Biochemist: What surface does this nanobody cover on its target, a HEPN domain-containing protein from the Patescibacteria group?

Target: MNHDKQQLGALAMDLKRVALGYHRGSTKMAERFLEEALKRQRELKFIKNPPYLNKLLKSLTKLAKEKNKEKLAEDALMYSTLFQNYAIKLRQP

Starting nanobody: QLQLVESGGGLVQAGGSMRLSCAASRNTEGYYTGWHRQAPGKQRELVAKILYSLTDYADSVKGRFTISRDNTKNTVYLQMNSLKVEDTAVYYCAAAEPAEPYKYWGQGTQVTVSS

Structural biologist: A mostly helical face, where the target's hydrophobic Leu34 and Leu38 lie among charged residues, including Glu35, Lys39, Arg42 and Lys65. Numbering is sequential along each chain, without an antibody scheme. All structures and binding effects here are a model's presumably reasonable guesses, not measurements.

Biochemist: Is p.Leu54Ile + p.Glu100His harmful or helpful to the complex?

Structural biologist: Very harmful, the model predicts. In CDR2, Leu54 rests against target Glu31 and Leu34, while Glu100 in CDR3 forms a salt bridge with target Lys39. This candidate has no reliable placement; altered branching, lost charge or both could be responsible.

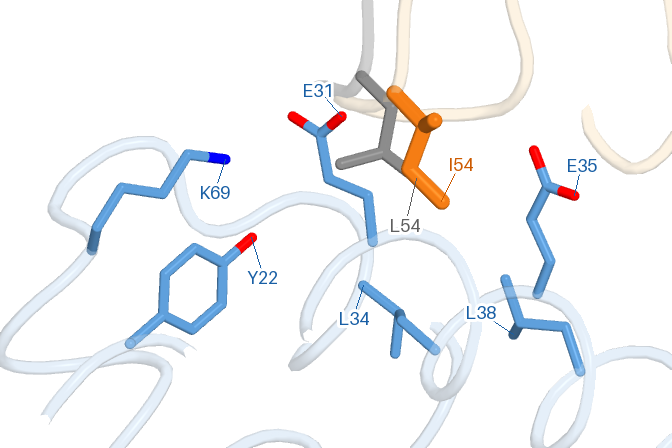
Substitution p.Leu54Ile near target Glu31 and Leu34, with the old side chain gray, the new orange and target residues blue. Here and below, any dashes link polar atoms that lie close in one sampled model; the text counts only contacts that most of the models share.

Biochemist: Does p.Asp56Asn improve binding, or is it a liability?

Structural biologist: Neither; it's predicted to be about neutral and isn't kept. This CDR2 residue trades a salt bridge with target Lys28 for a glancing contact with Glu31, suggesting that the bridge is dispensable.

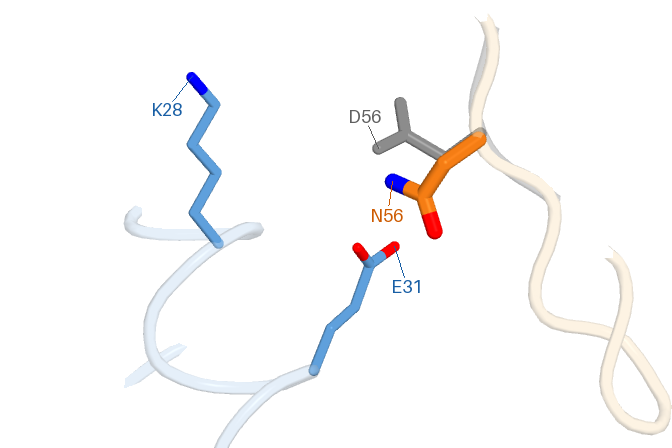
Substitution p.Asp56Asn near target Lys28 and Glu31.

Biochemist: Does p.Ala99Tyr make the binder less effective?

Structural biologist: Yes, far less, by prediction. Ala99 in CDR3 nestles against target Glu35, Glu36 and Lys39. Tyrosine yields no dependable complex, probably because its ring needs too much room.

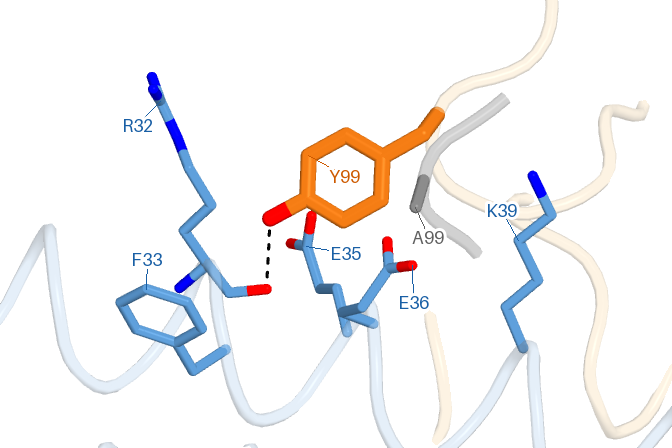
Substitution p.Ala99Tyr beside target Glu35, Glu36 and Lys39.

Biochemist: What's the likely effect of p.Thr55Ile?

Structural biologist: A gain in predicted binding, making this candidate the incumbent, the design that subsequent substitutions build on. Neither side chain at this CDR2 position touches the target consistently, so contacts don't explain the gain.

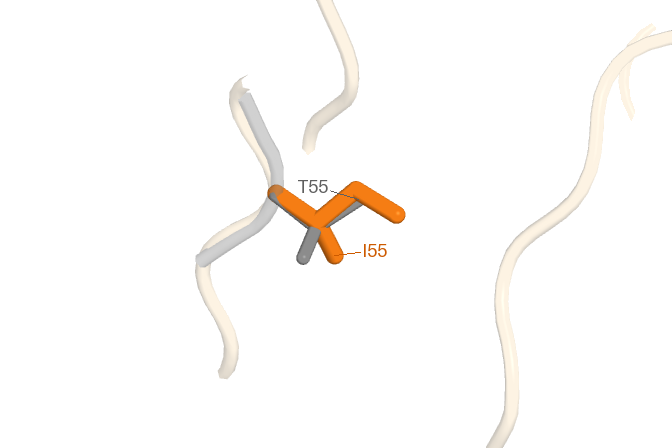
Substitution p.Thr55Ile, with no target residue close enough to draw.

Biochemist: Does p.Leu51Val harm or help the complex?

Structural biologist: It harms the modelled complex badly. Leu51 in CDR2 lies against target Leu38. With valine the placement is uncertain, perhaps because the shorter side chain cannot reach that hydrophobic partner.

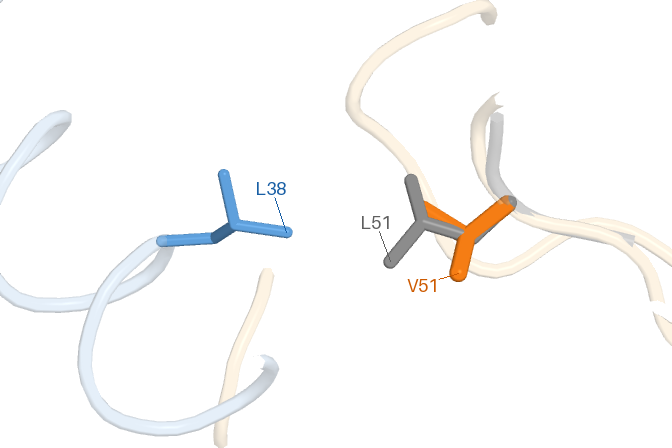
Substitution p.Leu51Val, overlaid on the incumbent's pose near target Leu38.

Biochemist: Is p.Gly30Lys + p.Tyr32Arg an improvement or a liability?

Structural biologist: A major predicted liability. In CDR1, Gly30 grazes target Arg42, and Tyr32 leans on and hydrogen-bonds to target Glu35. No convincing arrangement emerges for the pair, and this candidate alone can't apportion blame.

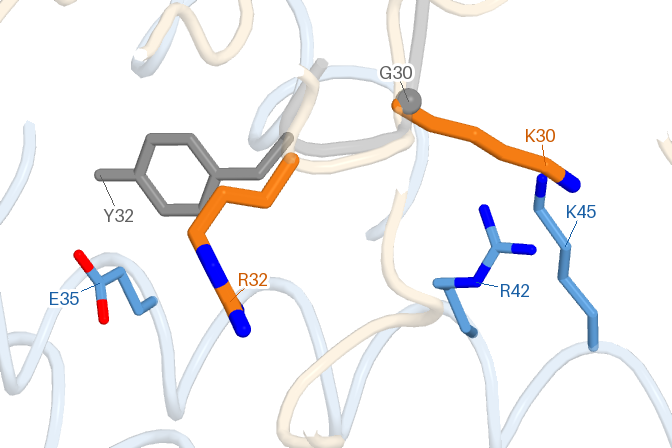
Substitutions p.Gly30Lys + p.Tyr32Arg on the incumbent's pose, near target Glu35, Arg42 and Lys45.

Biochemist: Does p.Ala99Glu render the binder less effective?

Structural biologist: Yes, much less in the model, which can't settle on a pose. Replacing alanine would put a larger, negative side chain beside target Glu35 and Glu36, plausibly adding repulsion to crowding.

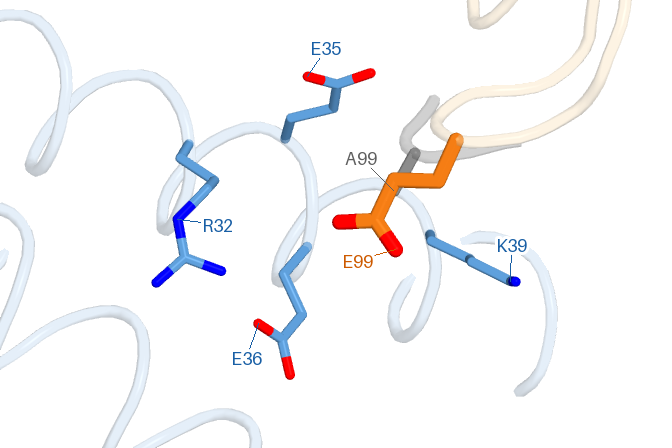
Substitution p.Ala99Glu near target Glu35, Glu36 and Lys39.

Biochemist: What should we expect from p.Ala99Gly?

Structural biologist: A loss in predicted binding, though milder than with glutamate. Without alanine's methyl group, packing against target Glu35, Glu36 and Lys39 dwindles to a brush with Lys39. Binder Tyr31 also loses its packing against target Arg42, and binder Glu100 its bridge to Lys39, perhaps because the loop loosens.

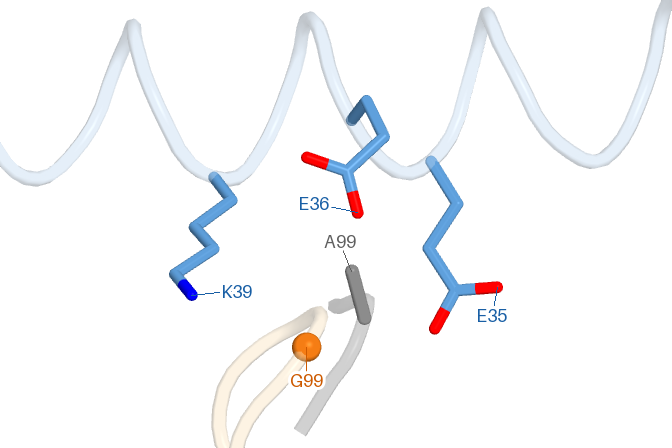
Substitution p.Ala99Gly beside target Glu35, Glu36 and Lys39.

Biochemist: Is p.Tyr52Arg + p.Glu97Asp harmful or helpful?

Structural biologist: Strongly harmful, as computed, leaving no trustworthy pose. Tyr52 in CDR2 spreads across target Leu38, Thr61, Ala64 and Lys65, while Glu97 in CDR3 meets target Arg42. Either exchanging the ring for a positive charge or shortening the acid could spoil the fit.

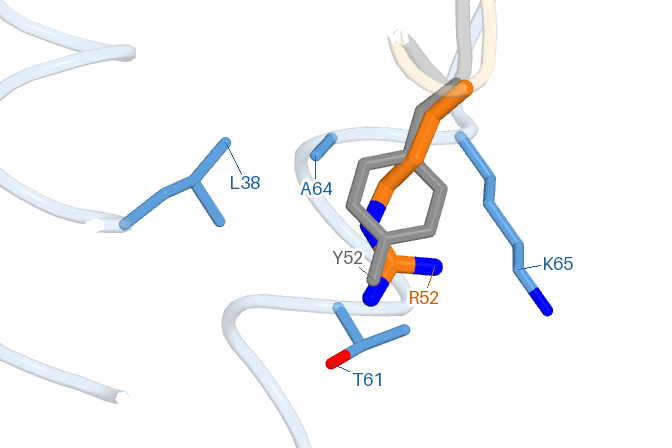
Substitution p.Tyr52Arg on the incumbent's pose, near target Leu38, Thr61, Ala64 and Lys65.

Biochemist: Does p.Glu29Asp + p.Tyr52Val improve binding, or detract from it?

Structural biologist: Predicted binding falls steeply. Glu29 in CDR1 forms a salt bridge with target Lys65, which aspartate may struggle to reach, and valine would cover less surface than Tyr52. The new contacts are unresolved, and either change could be at fault.

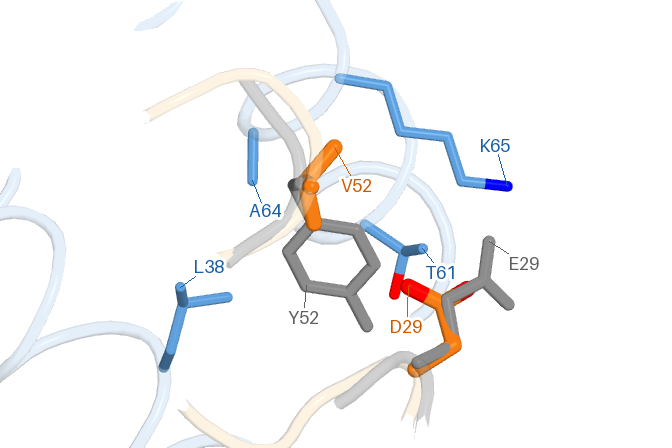
Substitutions p.Glu29Asp + p.Tyr52Val on the incumbent's pose, near target Leu38 and Lys65.

Biochemist: Does p.Lys49Tyr make the nanobody less effective?

Structural biologist: Yes, far less; the prediction offers no secure placement. Lys49 in CDR2 has no persistent target partner, so its contacts leave this result unexplained.

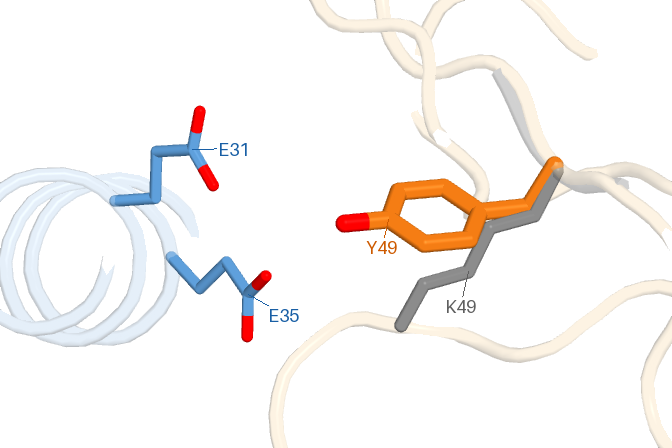
Substitution p.Lys49Tyr, overlaid on the incumbent's pose near target Glu31 and Glu35.

Biochemist: What's the likely effect of p.Glu97His?

Structural biologist: A large loss in computed binding. The binder's glutamate lies against the positive target Arg42. Mostly neutral histidine presumably forfeits that attraction, and the complex becomes poorly defined.

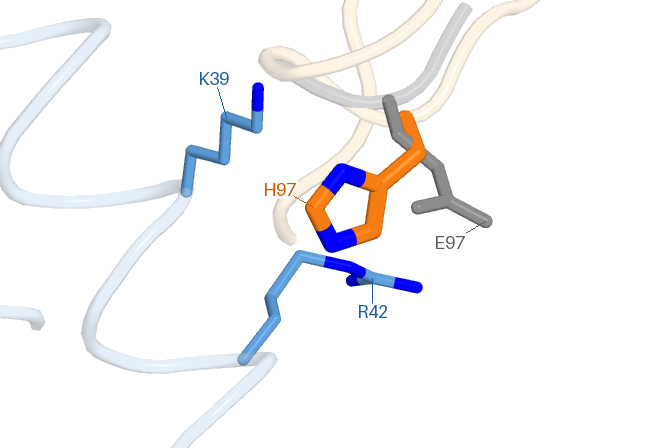
Substitution p.Glu97His on the incumbent's pose, near target Lys39 and Arg42.

Biochemist: Does p.Ser53Tyr hurt or help?

Structural biologist: It's predicted to hurt greatly. In CDR2, Ser53 hydrogen-bonds to the target backbone at Ala64 and Glu66, and to Lys69, while tucked against Lys65 and Lys67. Tyrosine gives no credible pose, probably being too bulky for this niche where helix meets loop.

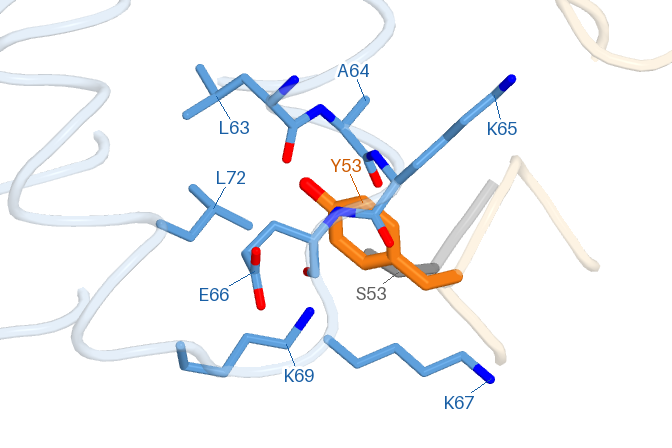
Substitution p.Ser53Tyr on the incumbent's pose, near target Ala64, Glu66 and Lys69.

Biochemist: Is p.Tyr52Glu an asset or a liability?

Structural biologist: A severe liability in the model, with the binder's position left uncertain. Although target Lys65 offers an opposite charge, glutamate apparently cannot replace the ring's broad packing over Leu38, Thr61 and Ala64.

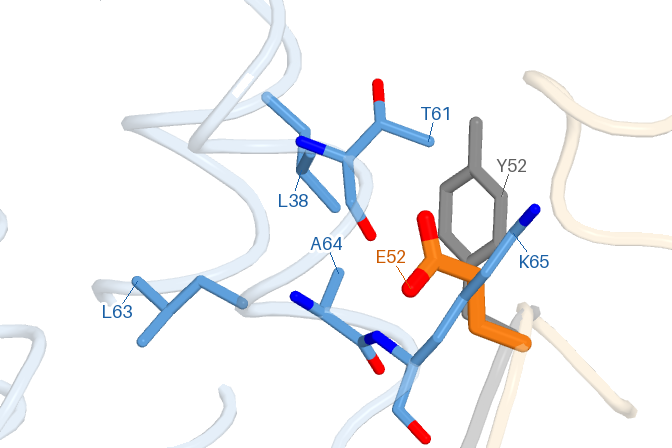
Substitution p.Tyr52Glu on the incumbent's pose, near target Leu38, Thr61, Ala64 and Lys65.

Biochemist: Does p.Gly30Lys alone render the binder less effective?

Structural biologist: Yes, predicted binding drops sharply, without a clear pose. Where glycine just skims target Arg42, lysine may bring crowding and repulsion, or distort CDR1. This substitution could therefore account for the earlier loss alongside p.Tyr32Arg.

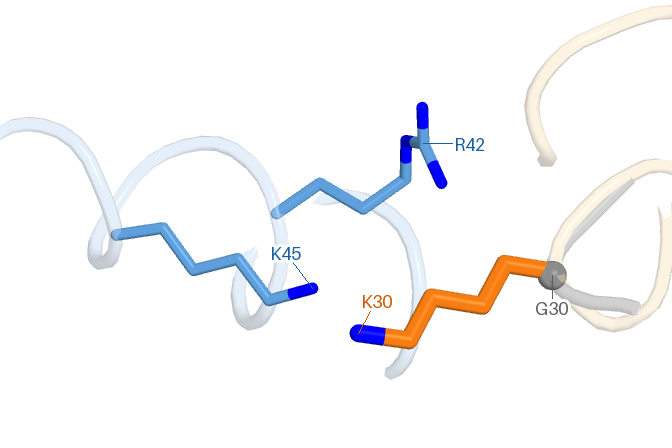
Substitution p.Gly30Lys, overlaid on the incumbent's pose near target Arg42 and Lys45.

Biochemist: What's expected of p.Glu97Trp?

Structural biologist: A large predicted loss. Glutamate's contact with target Arg42 gives way to an unresolved interface. Tryptophan can stack on arginine, but this site seems to prefer a flexible acid.

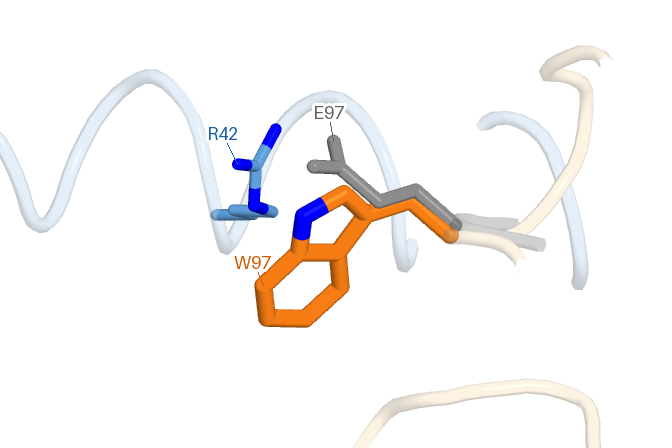
Substitution p.Glu97Trp beside target Arg42.

Biochemist: Is p.Ser53Glu + p.Glu97Tyr harmful or helpful?

Structural biologist: Very harmful, by prediction, with no reliable docking. It replaces both the small serine bonded to the target's backbone and the acid beside target Arg42. Both positions already look sensitive, so either may contribute.

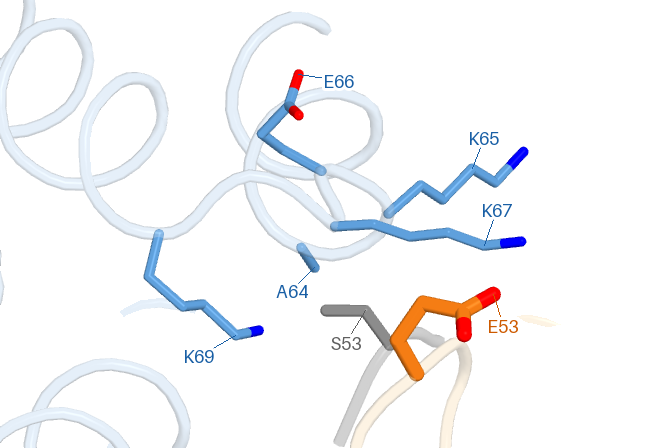
Substitution p.Ser53Glu near target Ala64, Glu66 and Lys69.

Biochemist: Does p.Tyr32Arg + p.Ala99Gly improve binding, or is it a liability?

Structural biologist: It improves predicted binding and becomes the incumbent, retaining Ile55. Binder Arg32 keeps tyrosine's packing against target Glu35 but exchanges the hydrogen bond for a salt bridge. Gly99 gives up alanine's packing and hydrogen-bonds to the same glutamate through its backbone. Binder Leu51 also gains contact with Glu35, while Tyr31 loses its packing against target Arg42.

Glycine alone scores worse, so arginine helps in this setting, perhaps by holding Glu35 where the CDR3 backbone can reach it. No candidate tests arginine by itself.

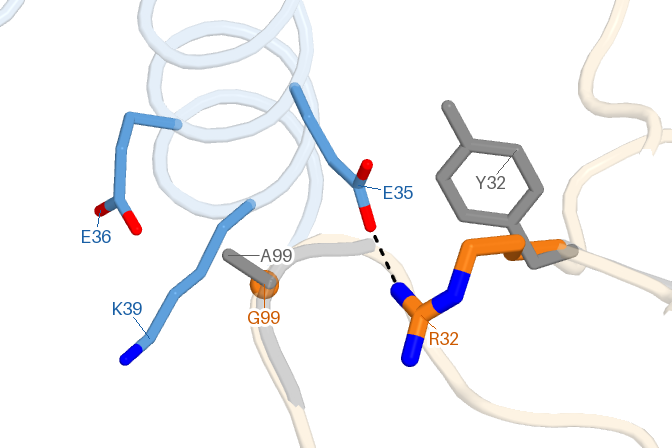
Substitutions p.Tyr32Arg + p.Ala99Gly near target Glu35, Glu36 and Lys39.

Biochemist: Does p.Tyr52Thr + p.Gly99Asn make that incumbent less effective?

Structural biologist: Yes, far less in the model, which finds no firm placement. Threonine probably cannot span Tyr52's patch around target Leu38, and asparagine may obstruct the backbone's approach to target Glu35. Their effects can't be separated.

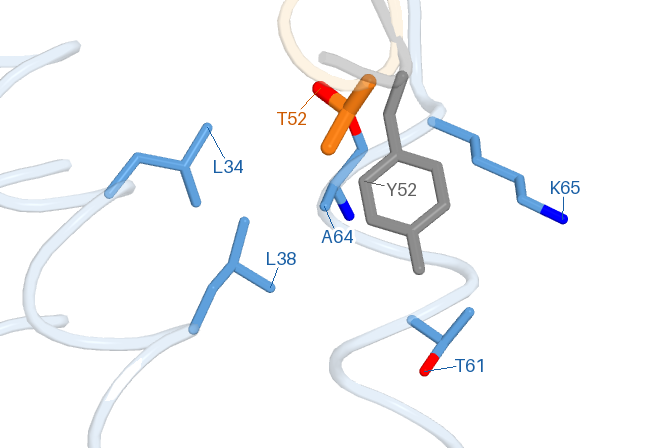
Substitution p.Tyr52Thr near target Leu38, Thr61, Ala64 and Lys65.

Biochemist: Which candidate comes out best overall?

Structural biologist: The one carrying p.Tyr32Arg + p.Thr55Ile + p.Ala99Gly. Its predicted binding is far better than the starting design's, with moderate confidence in the interface.

Its sequence: QLQLVESGGGLVQAGGSMRLSCAASRNTEGYRTGWHRQAPGKQRELVAKILYSLIDYADSVKGRFTISRDNTKNTVYLQMNSLKVEDTAVYYCAAAEPGEPYKYWGQGTQVTVSS

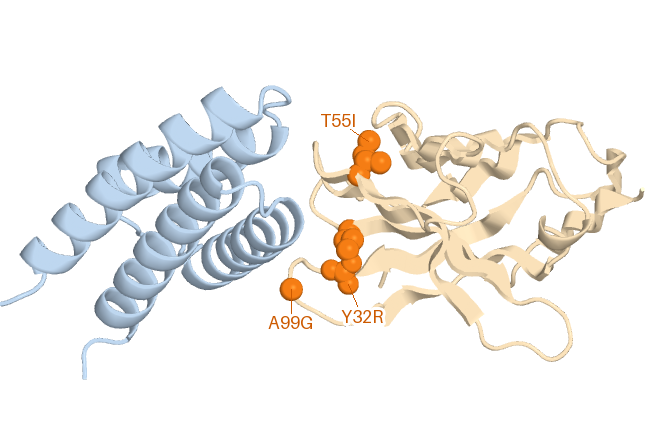
The whole complex, with the target pale blue, the binder pale orange and side chains differing from the start as orange spheres.

Biochemist: So what does this target want from a binder?

Structural biologist: The predictions favor a closely fitting CDR2: Leu51 and aromatic Tyr52 over target Leu38, Leu54 against target Leu34, and a small, hydrogen-bonding Ser53 at the backbone of target Ala64 and Glu66. Around that core they favor complementary charges, with binder Glu29, Glu97 and Glu100 facing target Lys65, Arg42 and Lys39, respectively, although positions 29, 54 and 100 are never varied alone. Target Glu35 is best served by binder Arg32 and Gly99 together. Binder Lys49 and Ile55 are preferred despite lacking steady contacts.

On the binder, the predictions argue against shortening Leu51, removing the ring at 52, enlarging Ser53, putting lysine at 30 or a ring at 97, and giving position 99 either a large side chain or glycine without Arg32.